Side-chain swaps in a nanobody directed at a P-II protein

The target was a putative nitrogen regulatory protein P-II from Thermotogae, and the binder was a nanobody. All structures and effects on binding described here came from computation rather than experiment.

Target sequence: MSDVCAIIAIVERGRAEEIVKAARAAGARGATVSFGRGTSDNEIKKFLHINVESSKEIILILTKRSDLDGIFQAVVDSGKLEEEGKGIAFVLDVPKMVGRL

Starting nanobody: DVQLVESGGGLVQPGGSLRLSCAASGDISRIEEMGWYRQAPGKQRELVATITTSGSTNYADSVKGRFTISRDNAKNTVYLQMNSLRPEDTAVYYCNAFYRVTPTYHRFYWGQGTLVTVSS

Computed backbone of the complex, before any changes:
């Protein structure tokens, strides 16, 4: 069983910097931030014939399982992810990996 | 890889001063910021101070006016001057380097820590 987990957080644009800072303070060894697009059922987009997308930031943090709880809680708190509409975070096992954290 | 070595910790009386040093070595060309974090027993690690390569600083409210972060670019060393020390400053102090691999990928390097004890 791999000792590595991946934390993934999906948040509104502009929120990732604060979350990365909190993860750093909690002992994270690195973070990747990507831009993504949220999709929604939006009748107004259809009427206007334009592509209106909600911008998201996707944060990926690889961590050892022993550090997971502290770093995950820092991500949740700093992103206010227990509040409705702020985003989501979840953890994946990493059964196989090449490279260094 | 980057290696960070802290020094300067010790035992000091309240009101005293200490100066911490953090020497960076290895592949240091992409370090954009260095800083100090501290962790007291039973507490979460917290930011103390940071300094960018351009010299911009940031401080936790609890240390403003008492602590000063500085850097010596020739030695790749960052210092934390701690004045007017209080018992609540007692912690293990960790050096950290913010390393930008790409615009979207960051690595955070940590030292092993140096203990500061403020006690009469």
């Amino acid at each position: 069983m791999s000792d590595v987990c991946a934390i993934i957080a999906i948040v509104e644009r502009g929120r990732a910097e604060e979350i990365v800072k909190a993860a750093r303070a909690a002992g994270a060894r690195g973070a990747t931030v990507s831009f993504g697009r949220g999709t929604s059922d939006n009748e107004i987009k259809k009427f206007l014939h334009i592509n209106v997308e909600s911008s998201k930031e996707i944060i990926l943090i690889l961590t050892k399982r022993s550090d997971l709880d502290g770093i995950f809680q820092a991500v949740v708190d700093s992103g206010k992810l227990e509040e409705e509409g702020k985003g989501i975070a979840f953890v994946l096992d990493v059964p196989k990996m090449v490279g260094r954290l | 890889d980057v290696q960070l070595v802290e020094s300067g910790g010790g035992l000091v009386q309240p009101g005293g001063s200490l100066r911490l040093s953090c020497a960076a070595s290895g592949d240091i060309s992409r370090i954009e910021e260095m800083g100090w974090y501290r962790q007291a027993p039973g507490k979460q690690r917290e930011l103390v101070a940071t300094i960018t390569t351009s010299g911009s600083t940031n401080y936790a409210d609890s240390v403003k006016g008492r602590f000063t972060i500085s850097r010596d670019n020739a030695k790749n060393t960052v210092y934390l001057q701690m004045n007017s020390l209080r018992p609540e400053d007692t912690a293990v102090y960790y050096c950290n380097a913010f390393y930008r691999v790409t615009p979207t990928y960051h690595r955070f390097y940590w030292g092993q820590g140096t203990l500061v004890t403020v006690s009469s």

Residues are numbered sequentially along each chain, not by an antibody scheme.

In the starting model, the nanobody's CDR3 ran alongside a target strand and the loop preceding it. Binder Thr104, His106 and Phe108 formed backbone hydrogen bonds with target Val33, Ala31 and Arg29, respectively. On the neighbouring helix, target Arg24 was surrounded by binder Glu33, Tyr37, Asn96 and Phe98. Binder Asp1 and Arg107 reached target Arg100 and Leu101 in another loop. Each round altered the parent sequence, meaning the best design so far, and was compared with it.

Round 1. The CDR3 swap p.Phe108Ser sharply decreased predicted affinity. The phenylalanine had rested against target Val20, Arg24 and Ala28 through Ala31, spanning helix, loop and strand. With serine, no reliable binding pose emerged, probably because a small polar group could not cover that surface.

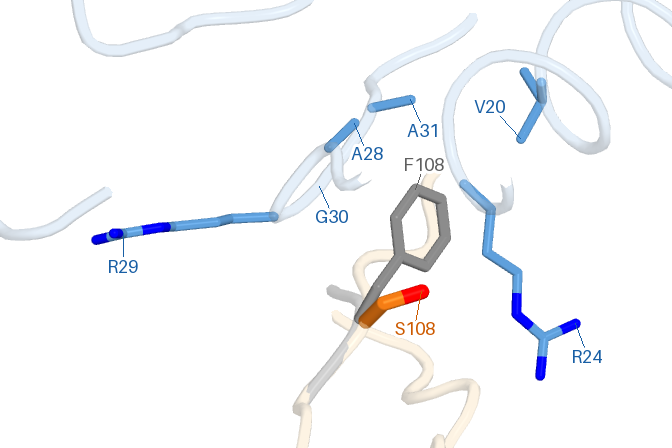
The p.Phe108Ser variant is laid onto the parent pose near target Val20, Arg24 and Ala28 to Ala31, with the old side chain gray, the new one orange and target residues blue. Dashes in these pictures mark polar contacts in a single prediction; a bond that most other predictions lack is treated as absent in the text.

Round 2. With p.Tyr105Met and p.Phe108Gln together in CDR3, the modelled interaction became much weaker. Both swaps removed aromatic rings, one of which, Tyr105, had lain against target Ala31 and Thr32. The variant could not be placed confidently, and the two effects could not be separated.

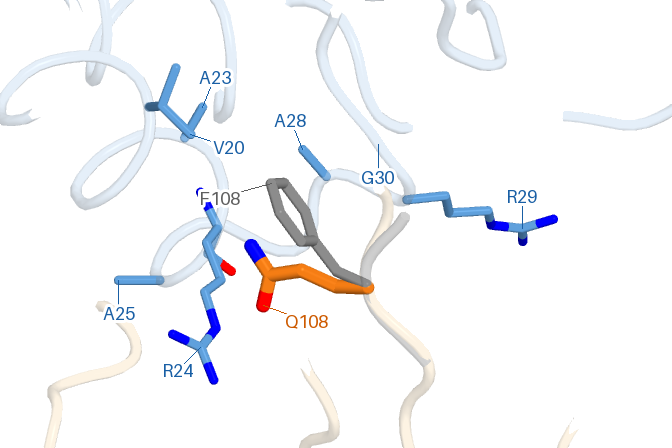
The p.Phe108Gln swap is superimposed on the parent pose near target Val20, Arg24 and Ala28 to Gly30.

Round 3. The CDR3 pair p.Thr104Val and p.Arg107Asn ranked far worse. Valine kept threonine's shape but lacked its hydroxyl, while asparagine shortened a residue that had hydrogen-bonded to the backbone of target Leu101. Either might have contributed to the uncertain pose.

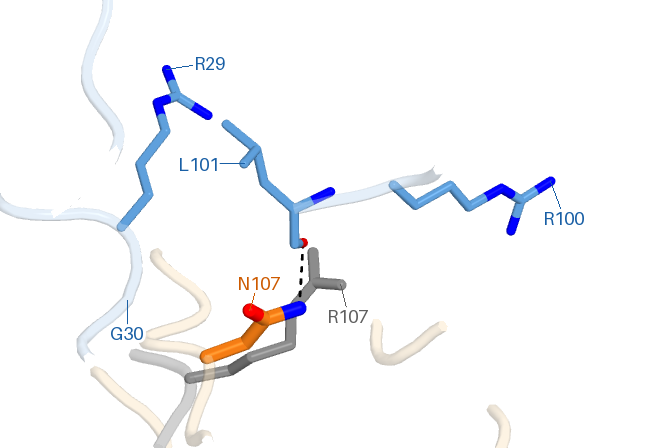
The p.Arg107Asn swap is shown with target Arg29, Gly30, Arg100 and Leu101.

Round 4. On its own, p.Thr104Trp was predicted to destabilize the complex severely, and no dependable pose was found. Thr104 had bonded to target Val33 through its backbone, which tryptophan could also do in principle. The side chain may instead have mattered for the shape of CDR3.

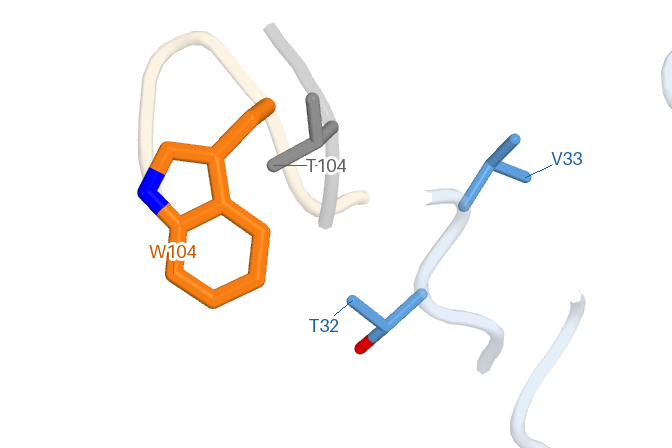
The p.Thr104Trp variant is laid onto the parent pose beside target Thr32 and Val33.

Round 5. Predicted affinity fell steeply when p.Asn96Ser was combined with p.Phe108Gln. Asn96, at the base of CDR3, had hydrogen-bonded to target Arg24 and pressed against it. Serine may have been too short for that role, but the Phe108 ring was also gone, and the pose was too uncertain to assign the cause.

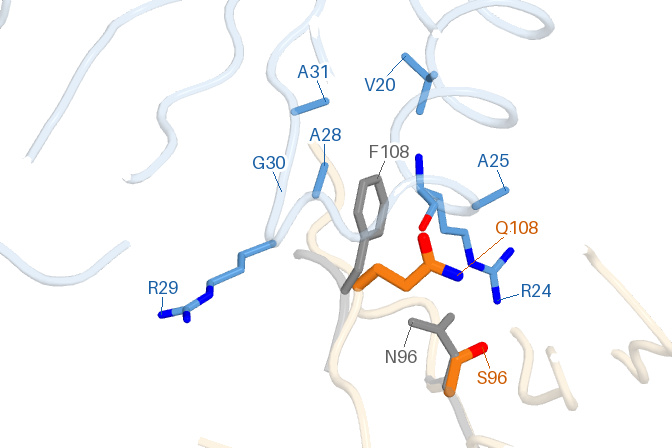
The p.Asn96Ser and p.Phe108Gln swaps are overlaid on the parent pose near target Val20, Arg24 and Ala28 to Ala31.

Round 6. A variant carrying p.Phe98Gln and p.Tyr105Trp was predicted to bind much worse. A polar amide replaced the CDR3 ring touching target Arg24, and a bulkier ring replaced the tyrosine on the target strand. Without a trustworthy pose, neither swap could be singled out.

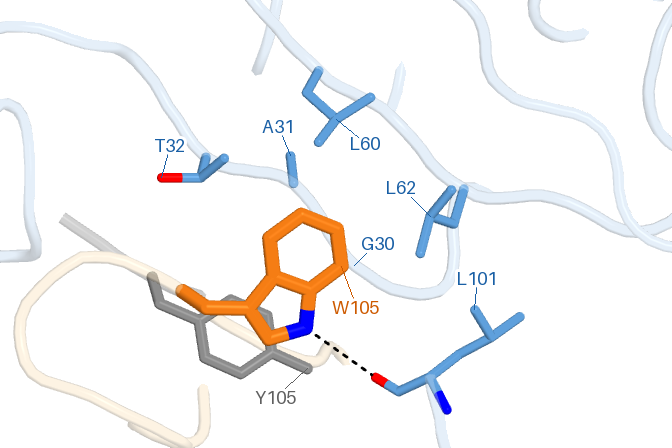
The p.Tyr105Trp swap appears with target Gly30 to Thr32, Leu60, Leu62 and Leu101.

Round 7. Combining p.Phe98Ile with p.Thr104Arg greatly weakened the modelled interaction. Isoleucine put a branched side chain next to target Arg24, and arginine put a long, charged one at the position paired with target Val33. The latter may have disturbed CDR3, although the pose was unreliable and the swap was not tested alone.

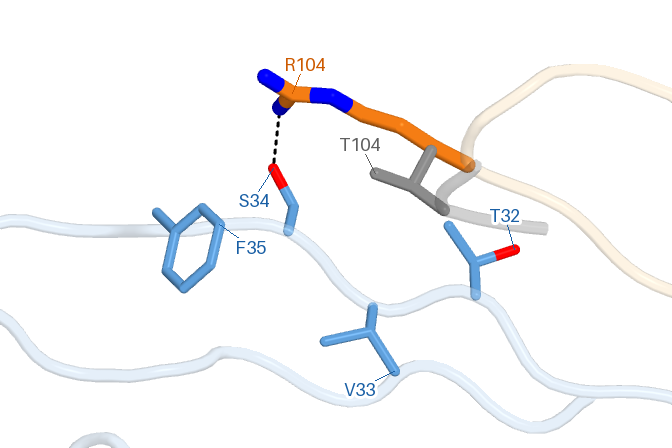
The p.Thr104Arg swap is drawn beside target Thr32 to Phe35.

Round 8. The single swap p.Asn96Leu ranked far below the parent sequence and left the binding pose in doubt. Leucine is close to asparagine in size, but its side chain cannot accept a hydrogen bond from target Arg24. This suggested that filling the space was not enough and that the polar contact mattered.

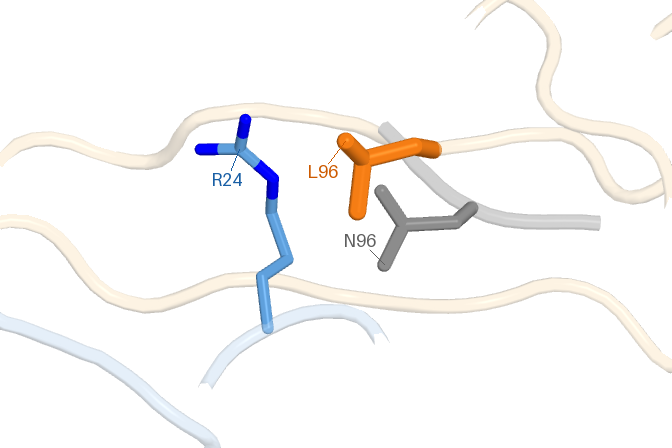
The p.Asn96Leu swap is shown next to target Arg24.

Round 9. Together, p.Asn96Gln and p.Thr104Phe caused a large decrease in predicted affinity, with no convincing pose. Glutamine retained the amide that had met target Arg24 but lengthened its reach, and phenylalanine added bulk opposite target Val33. Either could have spoiled the local geometry.

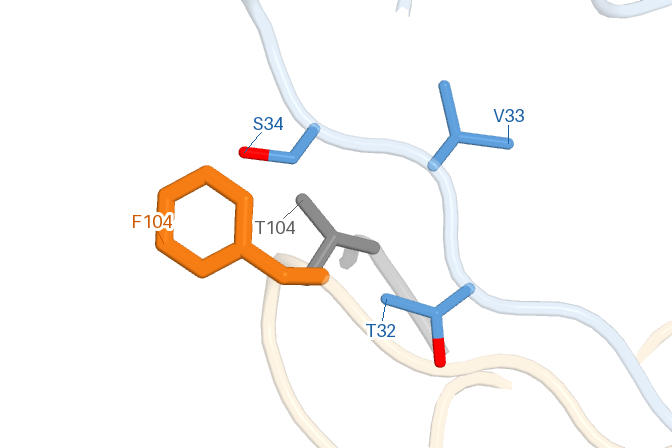
The p.Thr104Phe swap is shown with target Thr32, Val33 and Ser34.

Round 10. With p.Tyr105Phe, predicted affinity stayed about the same. The new ring still lay on target Ala31 and Thr32 and also touched Gly30, so the tyrosine hydroxyl seemed to contribute little. The starting design remained the parent sequence.

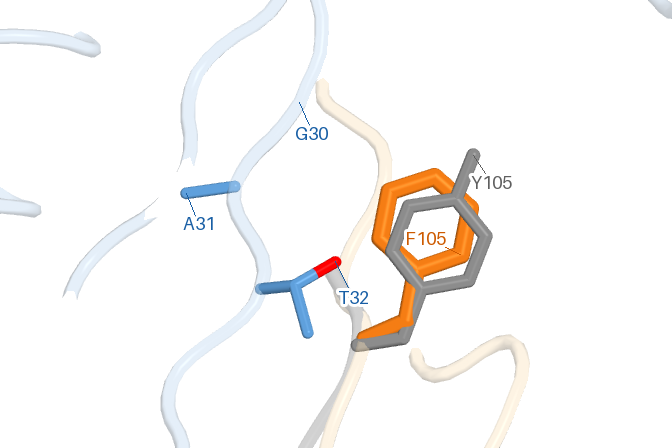
The p.Tyr105Phe swap is drawn against target Gly30, Ala31 and Thr32.

Round 11. The CDR1 swap p.Glu33Asp increased predicted affinity. The shorter acid kept the salt bridge with target Arg24, and elsewhere binder Arg107 gained a hydrogen bond to the backbone of target Arg100. Aspartate may have held the charge pair with less flexibility, or subtly shifted the binder. This variant became the parent sequence.

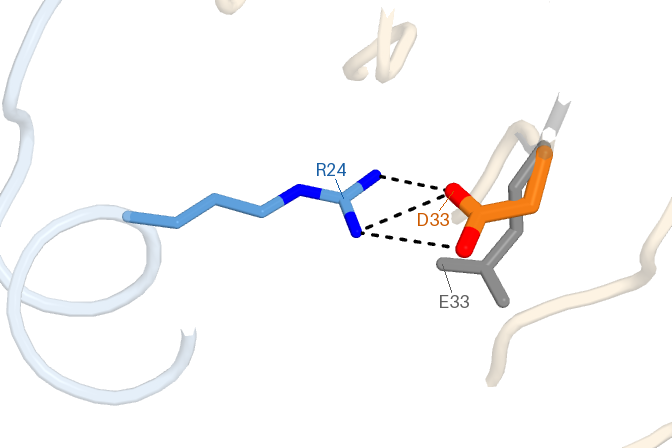
The p.Glu33Asp swap is shown with target Arg24.

Round 12. Introducing p.Phe98Glu was predicted to destabilize the complex greatly, leaving no credible pose. An acid in place of the ring beside target Arg24 might have seemed complementary, but that arginine already had binder Asp33 as a partner. A second charge may have been poorly accommodated at this spot, though the contacts did not establish why.

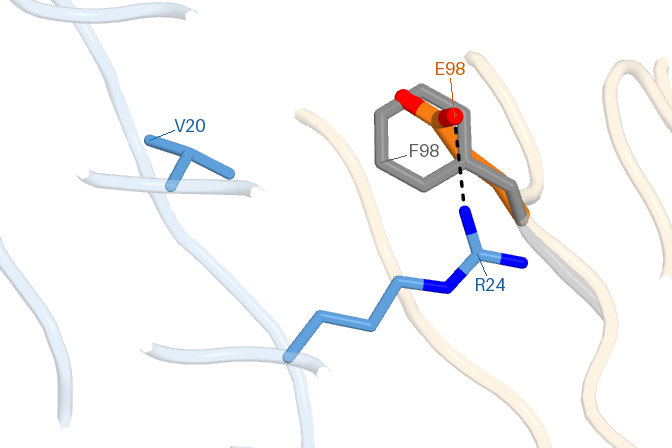
The p.Phe98Glu swap appears near target Val20 and Arg24.

Round 13. The modelled interaction was far weaker with p.Arg107Lys and p.Phe108Arg. Arg107 had bonded to the backbone of target Arg100 while lying near its positive charge, a charge clash that lysine could retain. Arginine at 108 replaced the broadly packed ring with another positive group near target Arg24. Repulsion and lost packing were both plausible, but the pose was unresolved.

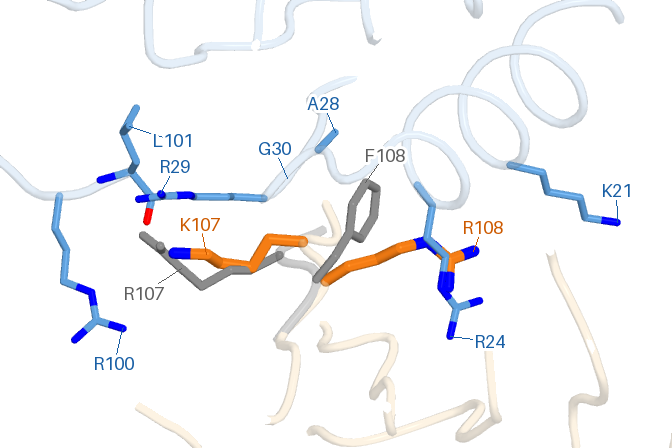
The p.Arg107Lys and p.Phe108Arg swaps are laid onto the parent pose near target Arg24, Arg29, Arg100 and Leu101.

Round 14. The CDR3 swaps p.His106Pro and p.Arg107Phe were predicted to make binding much worse, and the variant could not be positioned with confidence. Proline lacks a backbone NH and may have broken the pairing of His106 with target Ala31. However, phenylalanine also removed the side chain that had reached target Arg100.

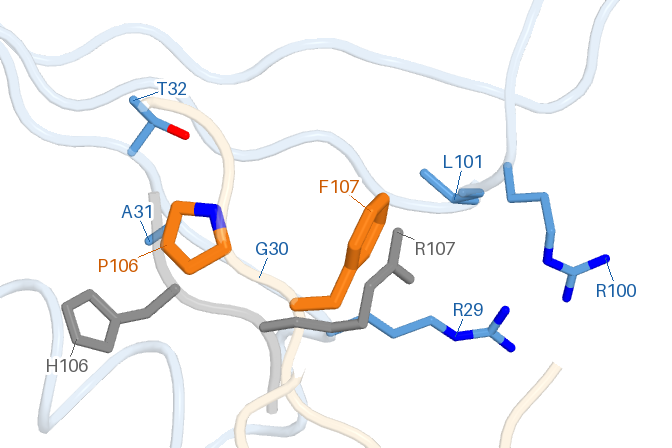
The p.His106Pro and p.Arg107Phe swaps are shown with target Arg29 to Thr32, Arg100 and Leu101.

Round 15. Pairing p.Ala97Asp with p.Tyr105His in CDR3 strengthened the modelled interaction. Where tyrosine had packed along target Gly30 to Thr32, histidine hydrogen-bonded to Thr32. Asp97, like the alanine before it, only grazed target Arg24, and binder Arg107 no longer lay close to the charge of target Arg100. The new bond was a plausible benefit, but neither swap was isolated. Both entered the parent sequence.

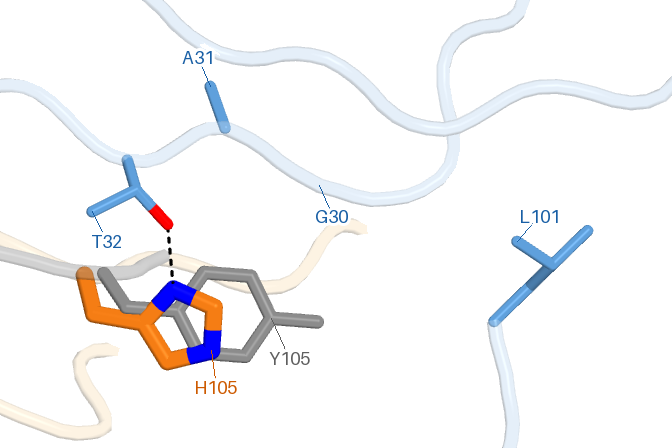
The p.Tyr105His swap is drawn with target Gly30 to Thr32 and Leu101.

Round 16. The combination of p.Asp33Ser and p.Thr104Gly ranked much worse and gave no secure pose. Serine could not keep the salt bridge to target Arg24, and glycine may have loosened the backbone paired with target Val33. Their separate costs remained unknown.

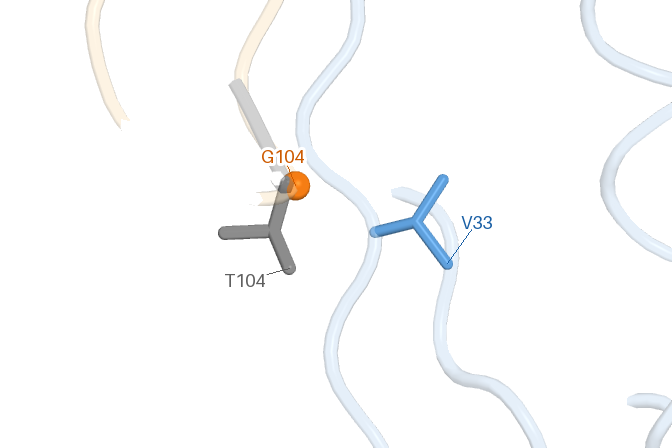
The p.Thr104Gly swap is shown beside target Val33.

Round 17. With p.Phe98Ala and p.His106Ile, the nanobody was predicted to bind better. Ile106 kept the backbone bond to target Ala31 and added packing against it, as might suit a branched residue that favors strands. Ala98 made only marginal contact with target Arg24, so the ring was dispensable in this setting. Binder His105 gained a hydrogen bond to the Ala31 backbone, while Phe108 lost contact with Ala31 and Arg107 lost a bond to the backbone of target Leu101. The credit could not be divided, and both swaps were kept.

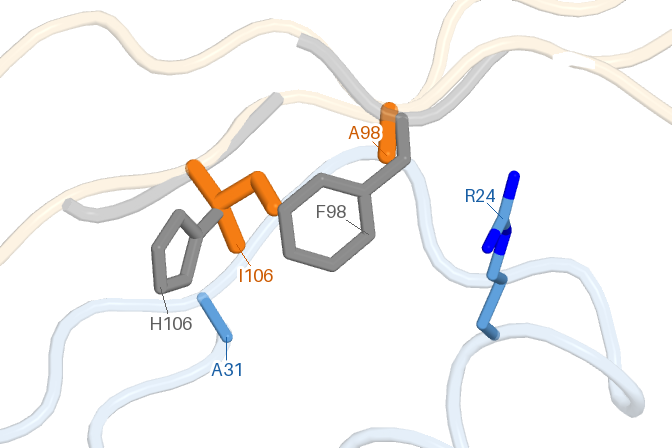
The p.Phe98Ala and p.His106Ile swaps appear with target Arg24 and Ala31.

The round 17 design was the best overall, with a confidently modelled interface and a far better ranking than the start. It carried p.Glu33Asp, p.Ala97Asp, p.Phe98Ala, p.Tyr105His and p.His106Ile.

Final nanobody: DVQLVESGGGLVQPGGSLRLSCAASGDISRIEDMGWYRQAPGKQRELVATITTSGSTNYADSVKGRFTISRDNAKNTVYLQMNSLRPEDTAVYYCNDAYRVTPTHIRFYWGQGTLVTVSS

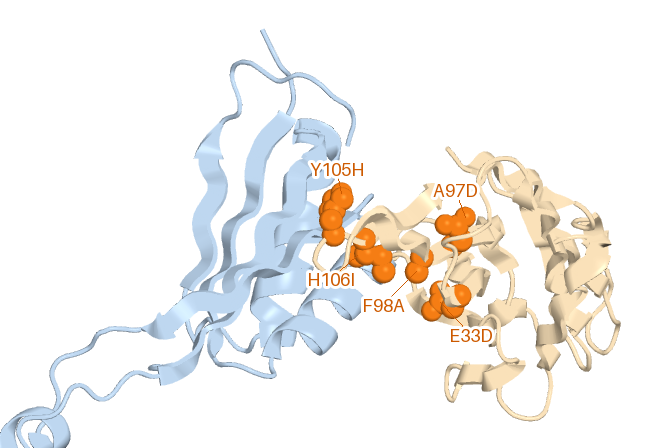
The whole final complex is shown with the target pale blue, the binder pale orange and side chains differing from the start as orange spheres.

Overall, the predictions favored a binder that surrounded target Arg24 with polar partners: a short acid at binder position 33 and hydrogen bonds from Tyr37 and Asn96. Along target Arg29 to Val33, they favored backbone pairing through binder positions 104, 106 and 108. Threonine suited 104, and the large nonpolar ring of Phe108 suited the surface around target Val20 and Arg24. Hydrogen-bonding His105 and branched Ile106 were also favored, though only in combination with Asp97 and Ala98, respectively. The framework contacts of binder Asp1 with target Arg100, and Trp110 with target Gly27 and Ala28, were present at both start and finish but went untested.

The predictions argued most directly against leucine at binder position 96, glutamate at 98, tryptophan at 104 and serine at 108. On the weaker evidence of paired swaps, they also discouraged removing the acid at 33, placing proline at 106, or making any of the other replacements tried at 104 and 108.